# Fitting a minibinder to peptide deformylase

How does a small helical protein hold on to a surface that is greasy in some places and charged in others? Our site on peptide deformylase from Vespula poses that problem. It offers aromatic rings, aliphatic side chains and prolines, with polar groups scattered among them and a run of arginines alongside. A binder has to cover the nonpolar parts while giving a partner to any polar group it takes away from water.

The target is: MRKIKRAFRRFVYQSESKPPYFHITQVGDPVLRTPTLPVNLEVIQFFQFQMVIKQMKIIMEIYDTFGLSACQIGLPWKVFMIQVTEKHLKDVGENLMKIREMEVIPLQVFINPTIRIIDHRLVSFPEVCASVRGYSAEVPRAREVEIKAFNESSEEVTVRFKGWAARIIQHEMDHLNNHRS

Our starting binder, 92 residues long, is: MSFAFQLYKYFIKQMPYYTFDEQKLTLNELLGFFKKEYKETKEEIAAIKSGSAPGATEEDLEEAEIYAEELEVLIEEAEEELEEVKEEEKNA

Predicted complex (target, then binder):
């Protein structure tokens, strides 16, 4: 009896396609509408949580994206990361980089982030999202923001971003708040 | 579904890719977390029922009771899984 119930429960769990994915989920996937859950801070140092962070870093590199939220790989958690490499910027012209205030941003992980607007002036640029393939939209964003969060080492951090990085941050915060703009 | 439940579902998916030591480490970490959350949730329920938690609603009590029941299942499942991992390791 007990062994049969265990086998049934394992079957139910294993028979479903389960996050985290090795692909980025697309619009229409229920996970993108699921309320995000804060991470219990003691879990950050758990082996499996660190493996999720590693998987997100790999996916971001494969898809060559500036940001990635955990919900985009099927986990409705308040986690995102950001990176802008020199390789990202090499194909962007100097004029566009200046106009959009683009700069290299080292990889940073934000867990349970909160955002505060520092410079409320709005700037509109086209945005694309890996979860909404083939679409772009003009989106107004604040020019400078402050993120308060924990990093993957369980340290509390406060970081300010301006320009393009501020745009990426606000885009990723929309994912955490289930806001689709 | 709770964050605790999500952690356990993720473990079940990744388990075949972990070594026996990694599986045991993960299950022990999960059990420690689930048991701590269970204890704290039972204390919250007791405080609400005794009137020692002013401002707590009937919804707060119901949510805590549901979470405690979920944690009971997670603890039982994780303990059973840990024993199975140890048995598989012995036969490997």
């Amino acid at each position: 009896m007990r062994k049969i119930k265990r086998a049934f429960r394992r079957f139910v769990y294993q028979s479903e396609s389960k996050p985290p994915y090795f692909h980025i989920t697309q619009v229409g996937d229920p996970v993108l509408r699921t309320p995000t859950l804060p991470v219990n801070l003691e879990v950050i140092q758990f082996f499996q949580f660190q493996m999720v962070i590693k998987q997100m870093k790999i996916i971001m590199e494969i898809y060559d994206t500036f940001g990635l939220s955990a919900c985009q790989i099927g986990l409705p958690w308040k986690v995102f990361m950001i990176q802008v490499t020199e390789k990202h910027l090499k194909d962007v012209g100097e004029n566009l980089m200046k106009i959009r205030e683009m700069e290299v941003i080292p990889l940073q992980v934000f867990i349970n982030p909160t955002i505060r607007i520092i410079d409320h002036r709005l700037v509109s640029f086209p945005e694309v999202c890996a979860s909404v393939r083939g679409y772009s939209a003009e989106v107004p964003r604040a020019r400078e923001v402050e993120i308060k969060a924990f990093n993957e080492s369980s340290e509390e951090v406060t970081v300010r971003f301006k320009g393009w990085a501020a745009r990426i941050i606000q885009h990723e915060m929309d994912h955490l708040n289930n806001h689709r703009s | 579904m709770s964050f605790a439940f999500q952690l356990y579902k993720y473990f079940i998916k990744q388990m075949p890719y972990y070594t026996f030591d990694e599986q045991k480490l993960t299950l022990n970490e999960l059990l420690g977390f689930f048991k701590k959350e269970y204890k704290e949730t039972k204390e919250e329920i007791a405080a609400i029922k005794s009137g020692s938690a002013p401002g707590a609603t009937e919804e707060d009590l119901e949510e805590a009771e549901i979470y405690a029941e979920e944690l009971e299942v997670l603890i039982e499942e994780a303990e059973e899984e840990l024993e199975e991992v140890k048995e598989e390791e012995k036969n490997a």

All the structures and outcomes here are computed, and none of these binders has been made or measured.

In the starting model, the binder's first helix lies against target P19, P20, V43 and W77. Its second helix runs past target F46 and F47, and its third offers glutamates to target R6, R9 and R10. Each candidate changes the best design so far and is compared with it. Mutations always refer to the binder.

## Around target F46, F47 and Q48

We begin with E29I, which is predicted to bind much more weakly than the start. In the second helix, binder E29 rests against target F46 and forms a hydrogen bond with the backbone of F47. Isoleucine might seem a natural neighbor for two phenylalanines, but its side chain cannot make that bond, and no reliable binding pose emerges. The polar tip probably matters here.

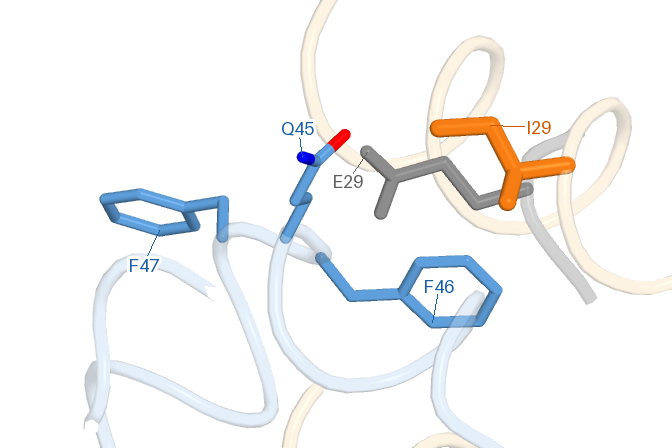
E29I beside target Q45, F46 and F47, with the old side chain in gray, the new one in orange and the target in blue. The close-ups each come from a single predicted structure, whose polar contacts are dashed; the text goes by what most predictions agree on, which may be fewer bonds.

Next comes F11I, which scores far below the start. Binder F11, in the first helix, lies against target Q48, and with isoleucine the complex cannot be placed confidently. Both residues are hydrophobic, so shape may be the issue: a flat ring gives way to a shorter, branched group.

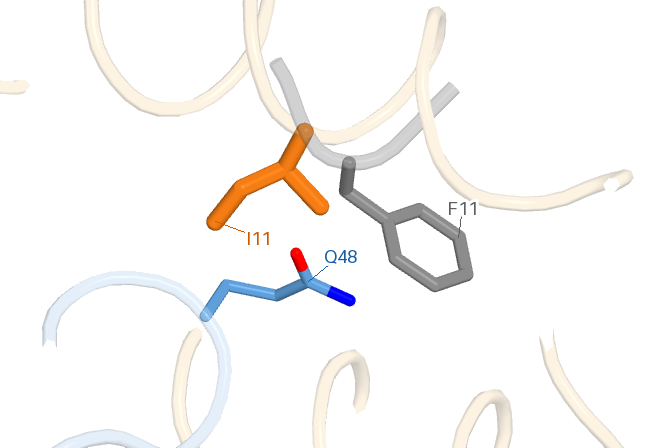
F11I next to target Q48.

Combining L7Y with E29F also weakens predicted binding greatly. Binder L7 normally nestles against target V43 and W77, where tyrosine may be too bulky, and phenylalanine at 29 gives up the hydrogen bond to F47. We get no dependable pose and cannot divide the blame.

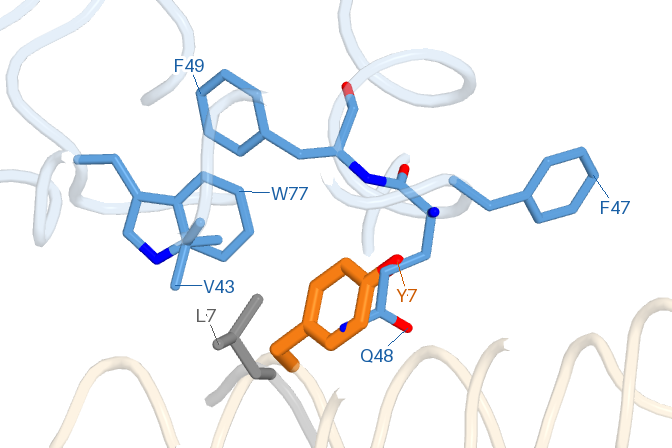
L7Y laid onto the earlier design's pose, among target V43, F47, Q48, F49 and W77.

## Along the first helix and over to the arginines

With F3M, the binder is predicted to bind more tightly. The phenylalanine, near the start of the first helix, touches target V39, N40, V43 and W77. Methionine keeps V39 and W77, leaves the other two and reaches L37. A flexible nonpolar chain may follow this uneven surface more easily than a rigid ring. We carry F3M forward in the best design so far.

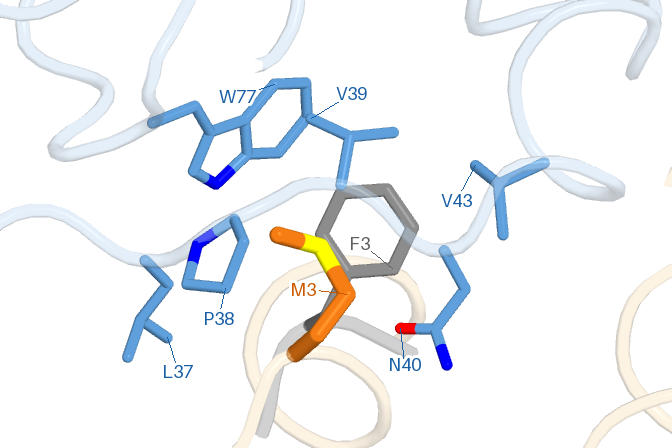
F3M near target L37, V39, N40, V43 and W77.

The next candidate, P16T, scores below that design. At the far end of the first helix, binder P16 sits against target R10 and Q14, whereas threonine holds no lasting contact. Contacts also change back along the helix, with binder Y10 leaving target L75. Proline may supply both a small nonpolar surface and a useful constraint on the backbone.

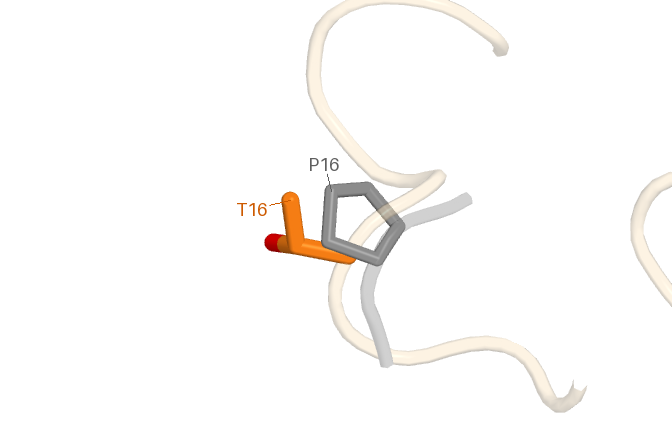
P16T, with the old binder laid onto the new pose.

E81A leaves predicted binding about the same. In the third helix, binder E81 now forms salt bridges with target R6 and R9, while alanine only grazes R9, and the pose shifts. Exposed salt bridges often contribute little, because water serves the separated charges well, and that may be so here. We keep the glutamate.

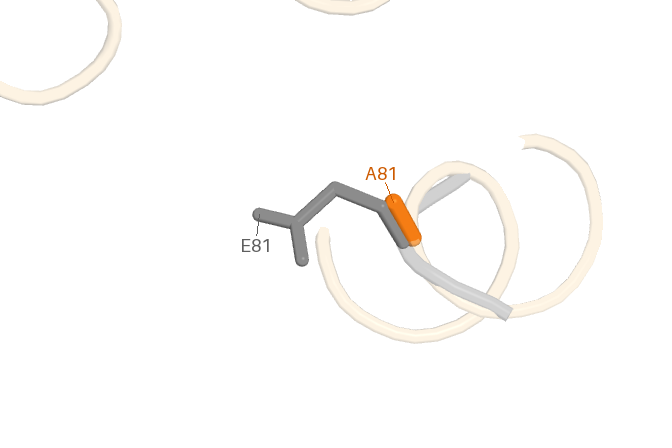
E81A, with the old binder laid onto the new pose.

## Aromatic contacts on the first two helices

Now take Y17L with F33T. This candidate scores far below the best design so far. Binder Y17 hardly reaches target Q14, but binder F33 spreads across target N40, E42, V43 and F46. A small, polar threonine could not cover that area, making it the likelier reason that no trustworthy pose appears, although neither mutation is tried alone.

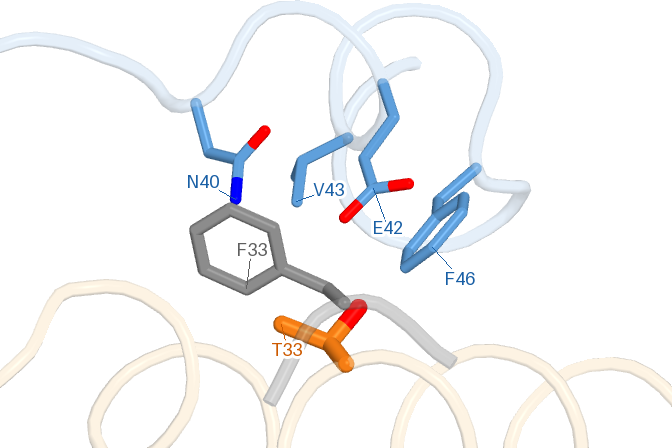
F33T facing target N40, E42, V43 and F46.

For Y10Q, the prediction is weaker binding. In the current model, binder Y10 lies against target P19, L75 and W77. Glutamine leaves that nonpolar group and leans on target Q48, while binder F11 loses its hold on Q48. A ring seems better suited to this spot than a flexible amide.

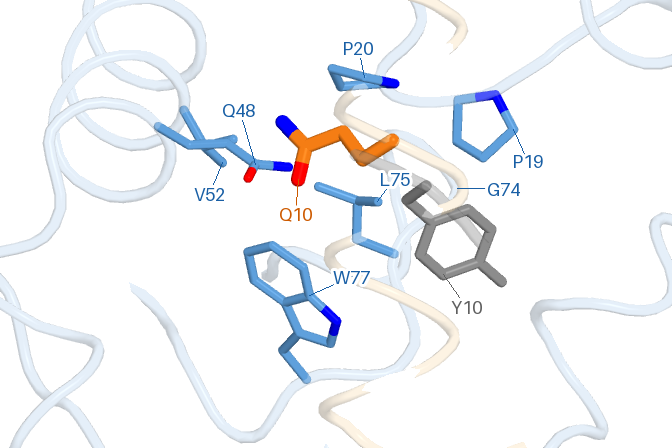
Y10Q among target P19, P20, Q48, V52, L75 and W77.

F11L together with K13L also scores below the best design so far. Binder F11 contacts target Q48 and F49, and its backbone hydrogen-bonds to Q48; leucine merely brushes Q48. Binder K13 touches target Y13 and K18 and bonds to the backbone of K18. Leucine there touches target Q14 and K18 but loses the bond. Either loss could account for the drop.

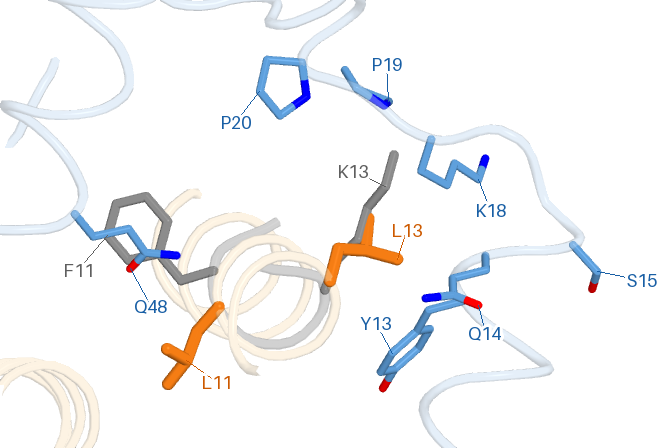
K13L and F11L, with target Y13, Q14, K18, P19, P20 and Q48.

## Between the edges and the center

The pair M1W and E87W is predicted to bind much more weakly. Binder position 1 only skims target L37 with either side chain, and position 87, late in the third helix, has no stable target contact before or after. Elsewhere, binder M3 leaves target L37 and binder F11 loses its backbone bond to target Q48. The mutated residues' own contacts do not explain so large a fall.

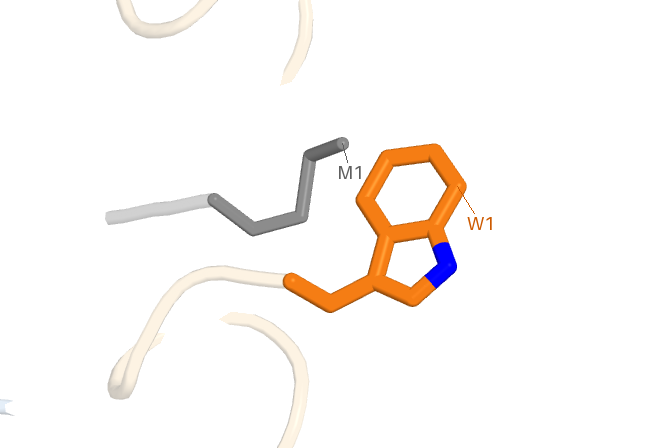
A close view of M1W.

E29V scores far below the best design so far, and the model finds no convincing pose. Like isoleucine, valine is branched close to the backbone and lacks a polar tip. It cannot replace the hydrogen bond to target F47, which strengthens our suspicion that this position needs one.

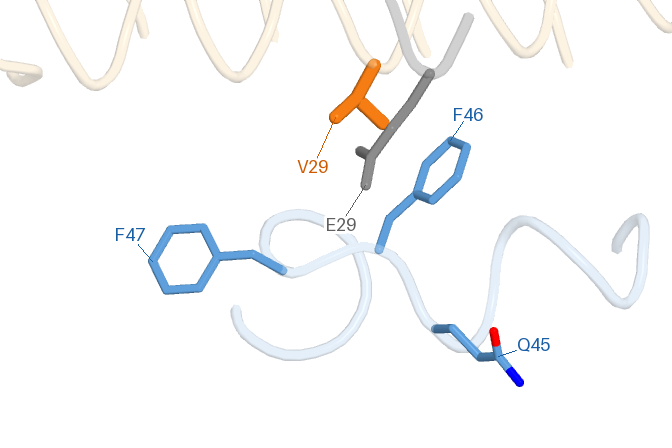
E29V beside target Q45, F46 and F47.

With E87V, predicted binding is essentially unchanged. Neither glutamate nor valine engages the target steadily. The pose shifts, and the binder's first helix picks up contacts with target P20, P76 and W77, but they bring no clear benefit. We leave this mutation behind.

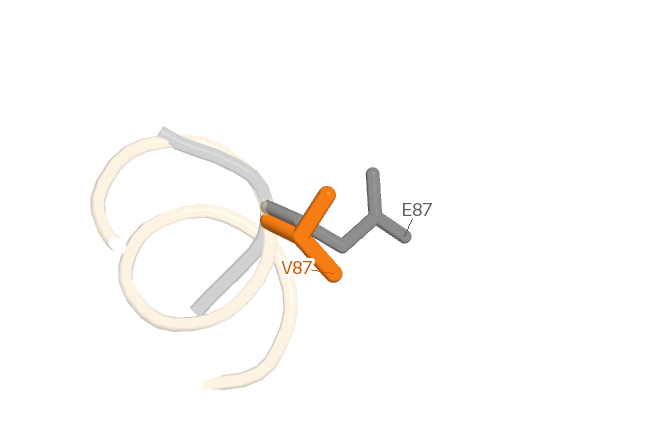
E87V, with the old binder laid onto the new pose.

## The second helix and its neighbors

When F11Y is paired with Q23S, predicted binding falls sharply. Tyrosine adds a hydroxyl to the ring that lies by target Q48 and F49. Serine shortens binder Q23, which hydrogen-bonds to target R10. A poorly accommodated hydroxyl or a lost bond could each do harm, and with no reliable pose we cannot tell them apart.

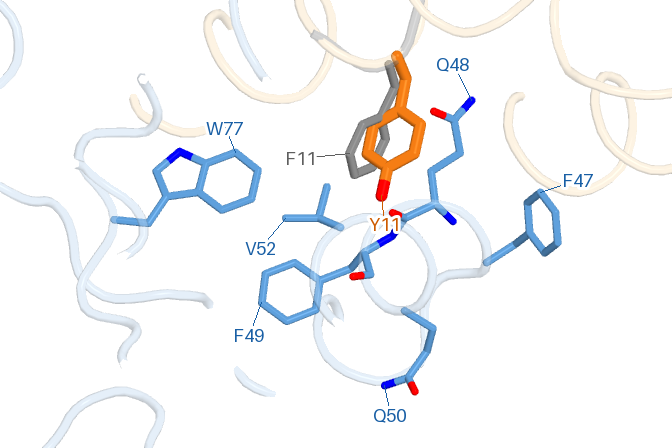
F11Y laid onto the earlier design's pose, near target F47, Q48, F49, V52 and W77.

L30V is predicted to bind more weakly. Either side chain makes only glancing contact with target F46. The losses appear elsewhere: binder L7 leaves target W77, and binder F11 and T26 lose hydrogen bonds to target Q48. Leucine, which is larger and favors helices more than valine does, may help hold those residues in position.

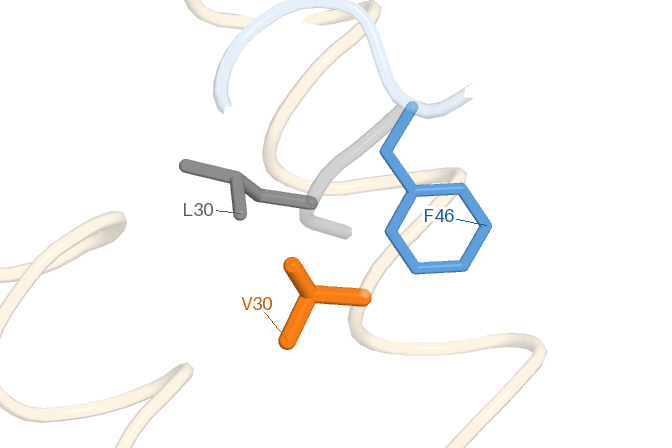
L30V next to target F46.

E80S scores level with the best design so far. This third-helix position has no persistent target contact as glutamate or as serine, so there is apparently little to gain or lose. E80 stays.

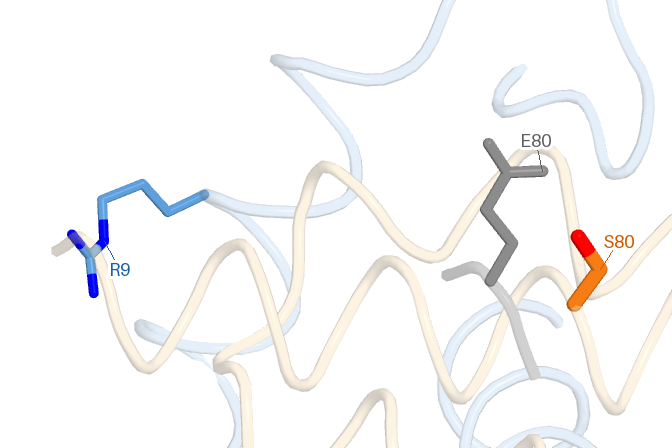
E80S near target R9.

Then we have E29Q, which is predicted to bind more tightly. Glutamine keeps both the contact with target F46 and the hydrogen bond to the backbone of F47. It has glutamate's reach without the charge, so it may be easier to shelter from water beside these rings, and its amide can donate hydrogen bonds as well as accept them. That reading also fits the poor showing of isoleucine and valine. Nearby, the backbone of binder L7 gains a bond to target Q48, while binder M3 and F11 lose some packing. E29Q joins F3M in the best design so far.

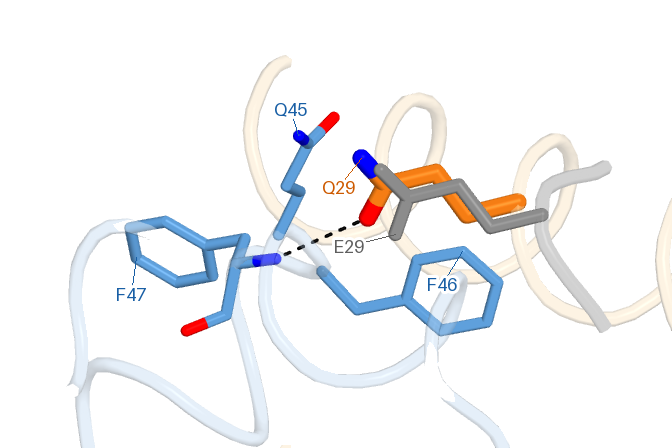
E29Q beside target Q45, F46 and F47.

## Target W77 and the proline loop

L7H scores far below this updated design. Binder L7 fits against target V43 and W77, and its backbone bonds to Q48. With histidine, no credible pose is found. A rigid, polar ring is probably a poor match for a nonpolar spot that accommodates leucine.

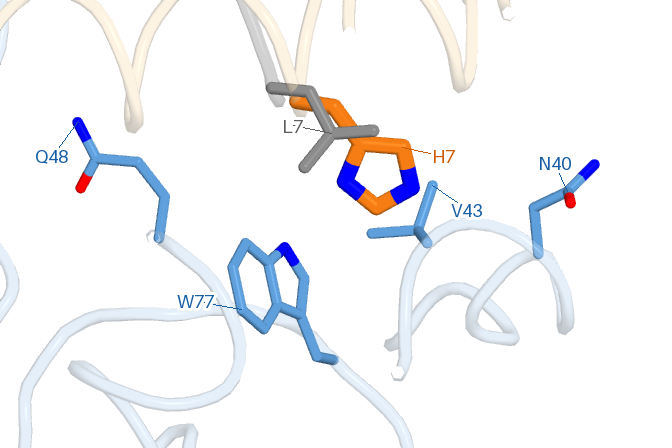
L7H among target N40, V43, Q48 and W77.

Y10H combined with K13S is predicted to bind more tightly. Where binder Y10 touches target P19, L75 and W77, histidine lies against P20, Q48, V52 and L75 and hydrogen-bonds to Q48. Unlike the glutamine we saw here, it offers a ring together with polar atoms. Serine at binder position 13 still touches target K18, but the hydrogen bond moves from the backbone of K18 to that of P19. It also removes a positive charge beside a target lysine. Either mutation, or both, may supply the gain, and we keep both.

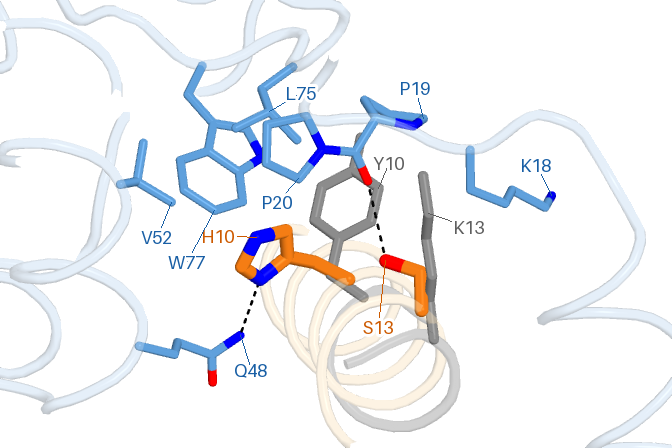
Y10H and K13S, with target K18, P19, P20, Q48, V52, L75 and W77.

## What this target wants

The best design overall carries F3M, Y10H, K13S and E29Q, and it scores far above the start, with a confidently modelled interface.

Its sequence is: MSMAFQLYKHFISQMPYYTFDEQKLTLNQLLGFFKKEYKETKEEIAAIKSGSAPGATEEDLEEAEIYAEELEVLIEEAEEELEEVKEEEKNA

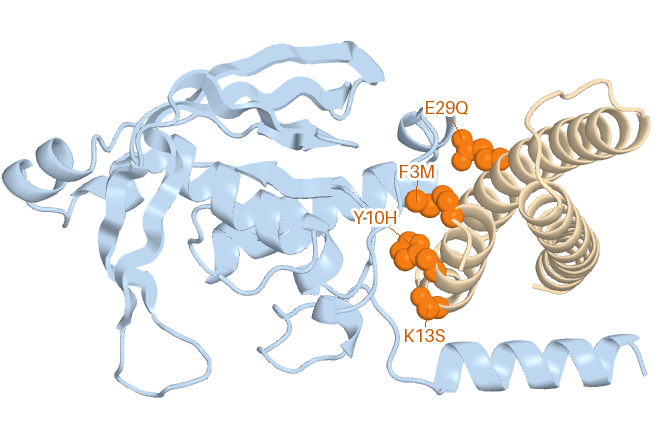
The final complex, with the target in pale blue, the binder in pale orange and the side chains that differ from the start as orange spheres.

On the binder's first helix, the predictions favor aliphatic side chains against target W77: methionine at 3 and leucine at 7. They favor a ring at 10, with histidine there and serine at 13 supported as a pair that hydrogen-bonds to target Q48 and the backbone of P19. They also favor keeping F11 and P16, although neither is among the final model's main contacts.

On the second helix, position 29 appears to need a long polar side chain that reaches the backbone of target F47, preferably neutral glutamine. Leucine is favored over valine at 30. F33 covers a broad patch and looks worth keeping, though the evidence comes from a double mutation. The third helix pairs E77, E81 and E84 with the target's arginines, but the single changes at 80, 81 and 87 make little predicted difference.

The predictions argue against branched hydrophobic residues at 29, histidine at 7, glutamine at 10, isoleucine at 11 and tryptophans added together at 1 and 87. Overall, they favor nonpolar side chains shaped to each patch, with polar groups placed where the target's backbone and Q48 can bond to them.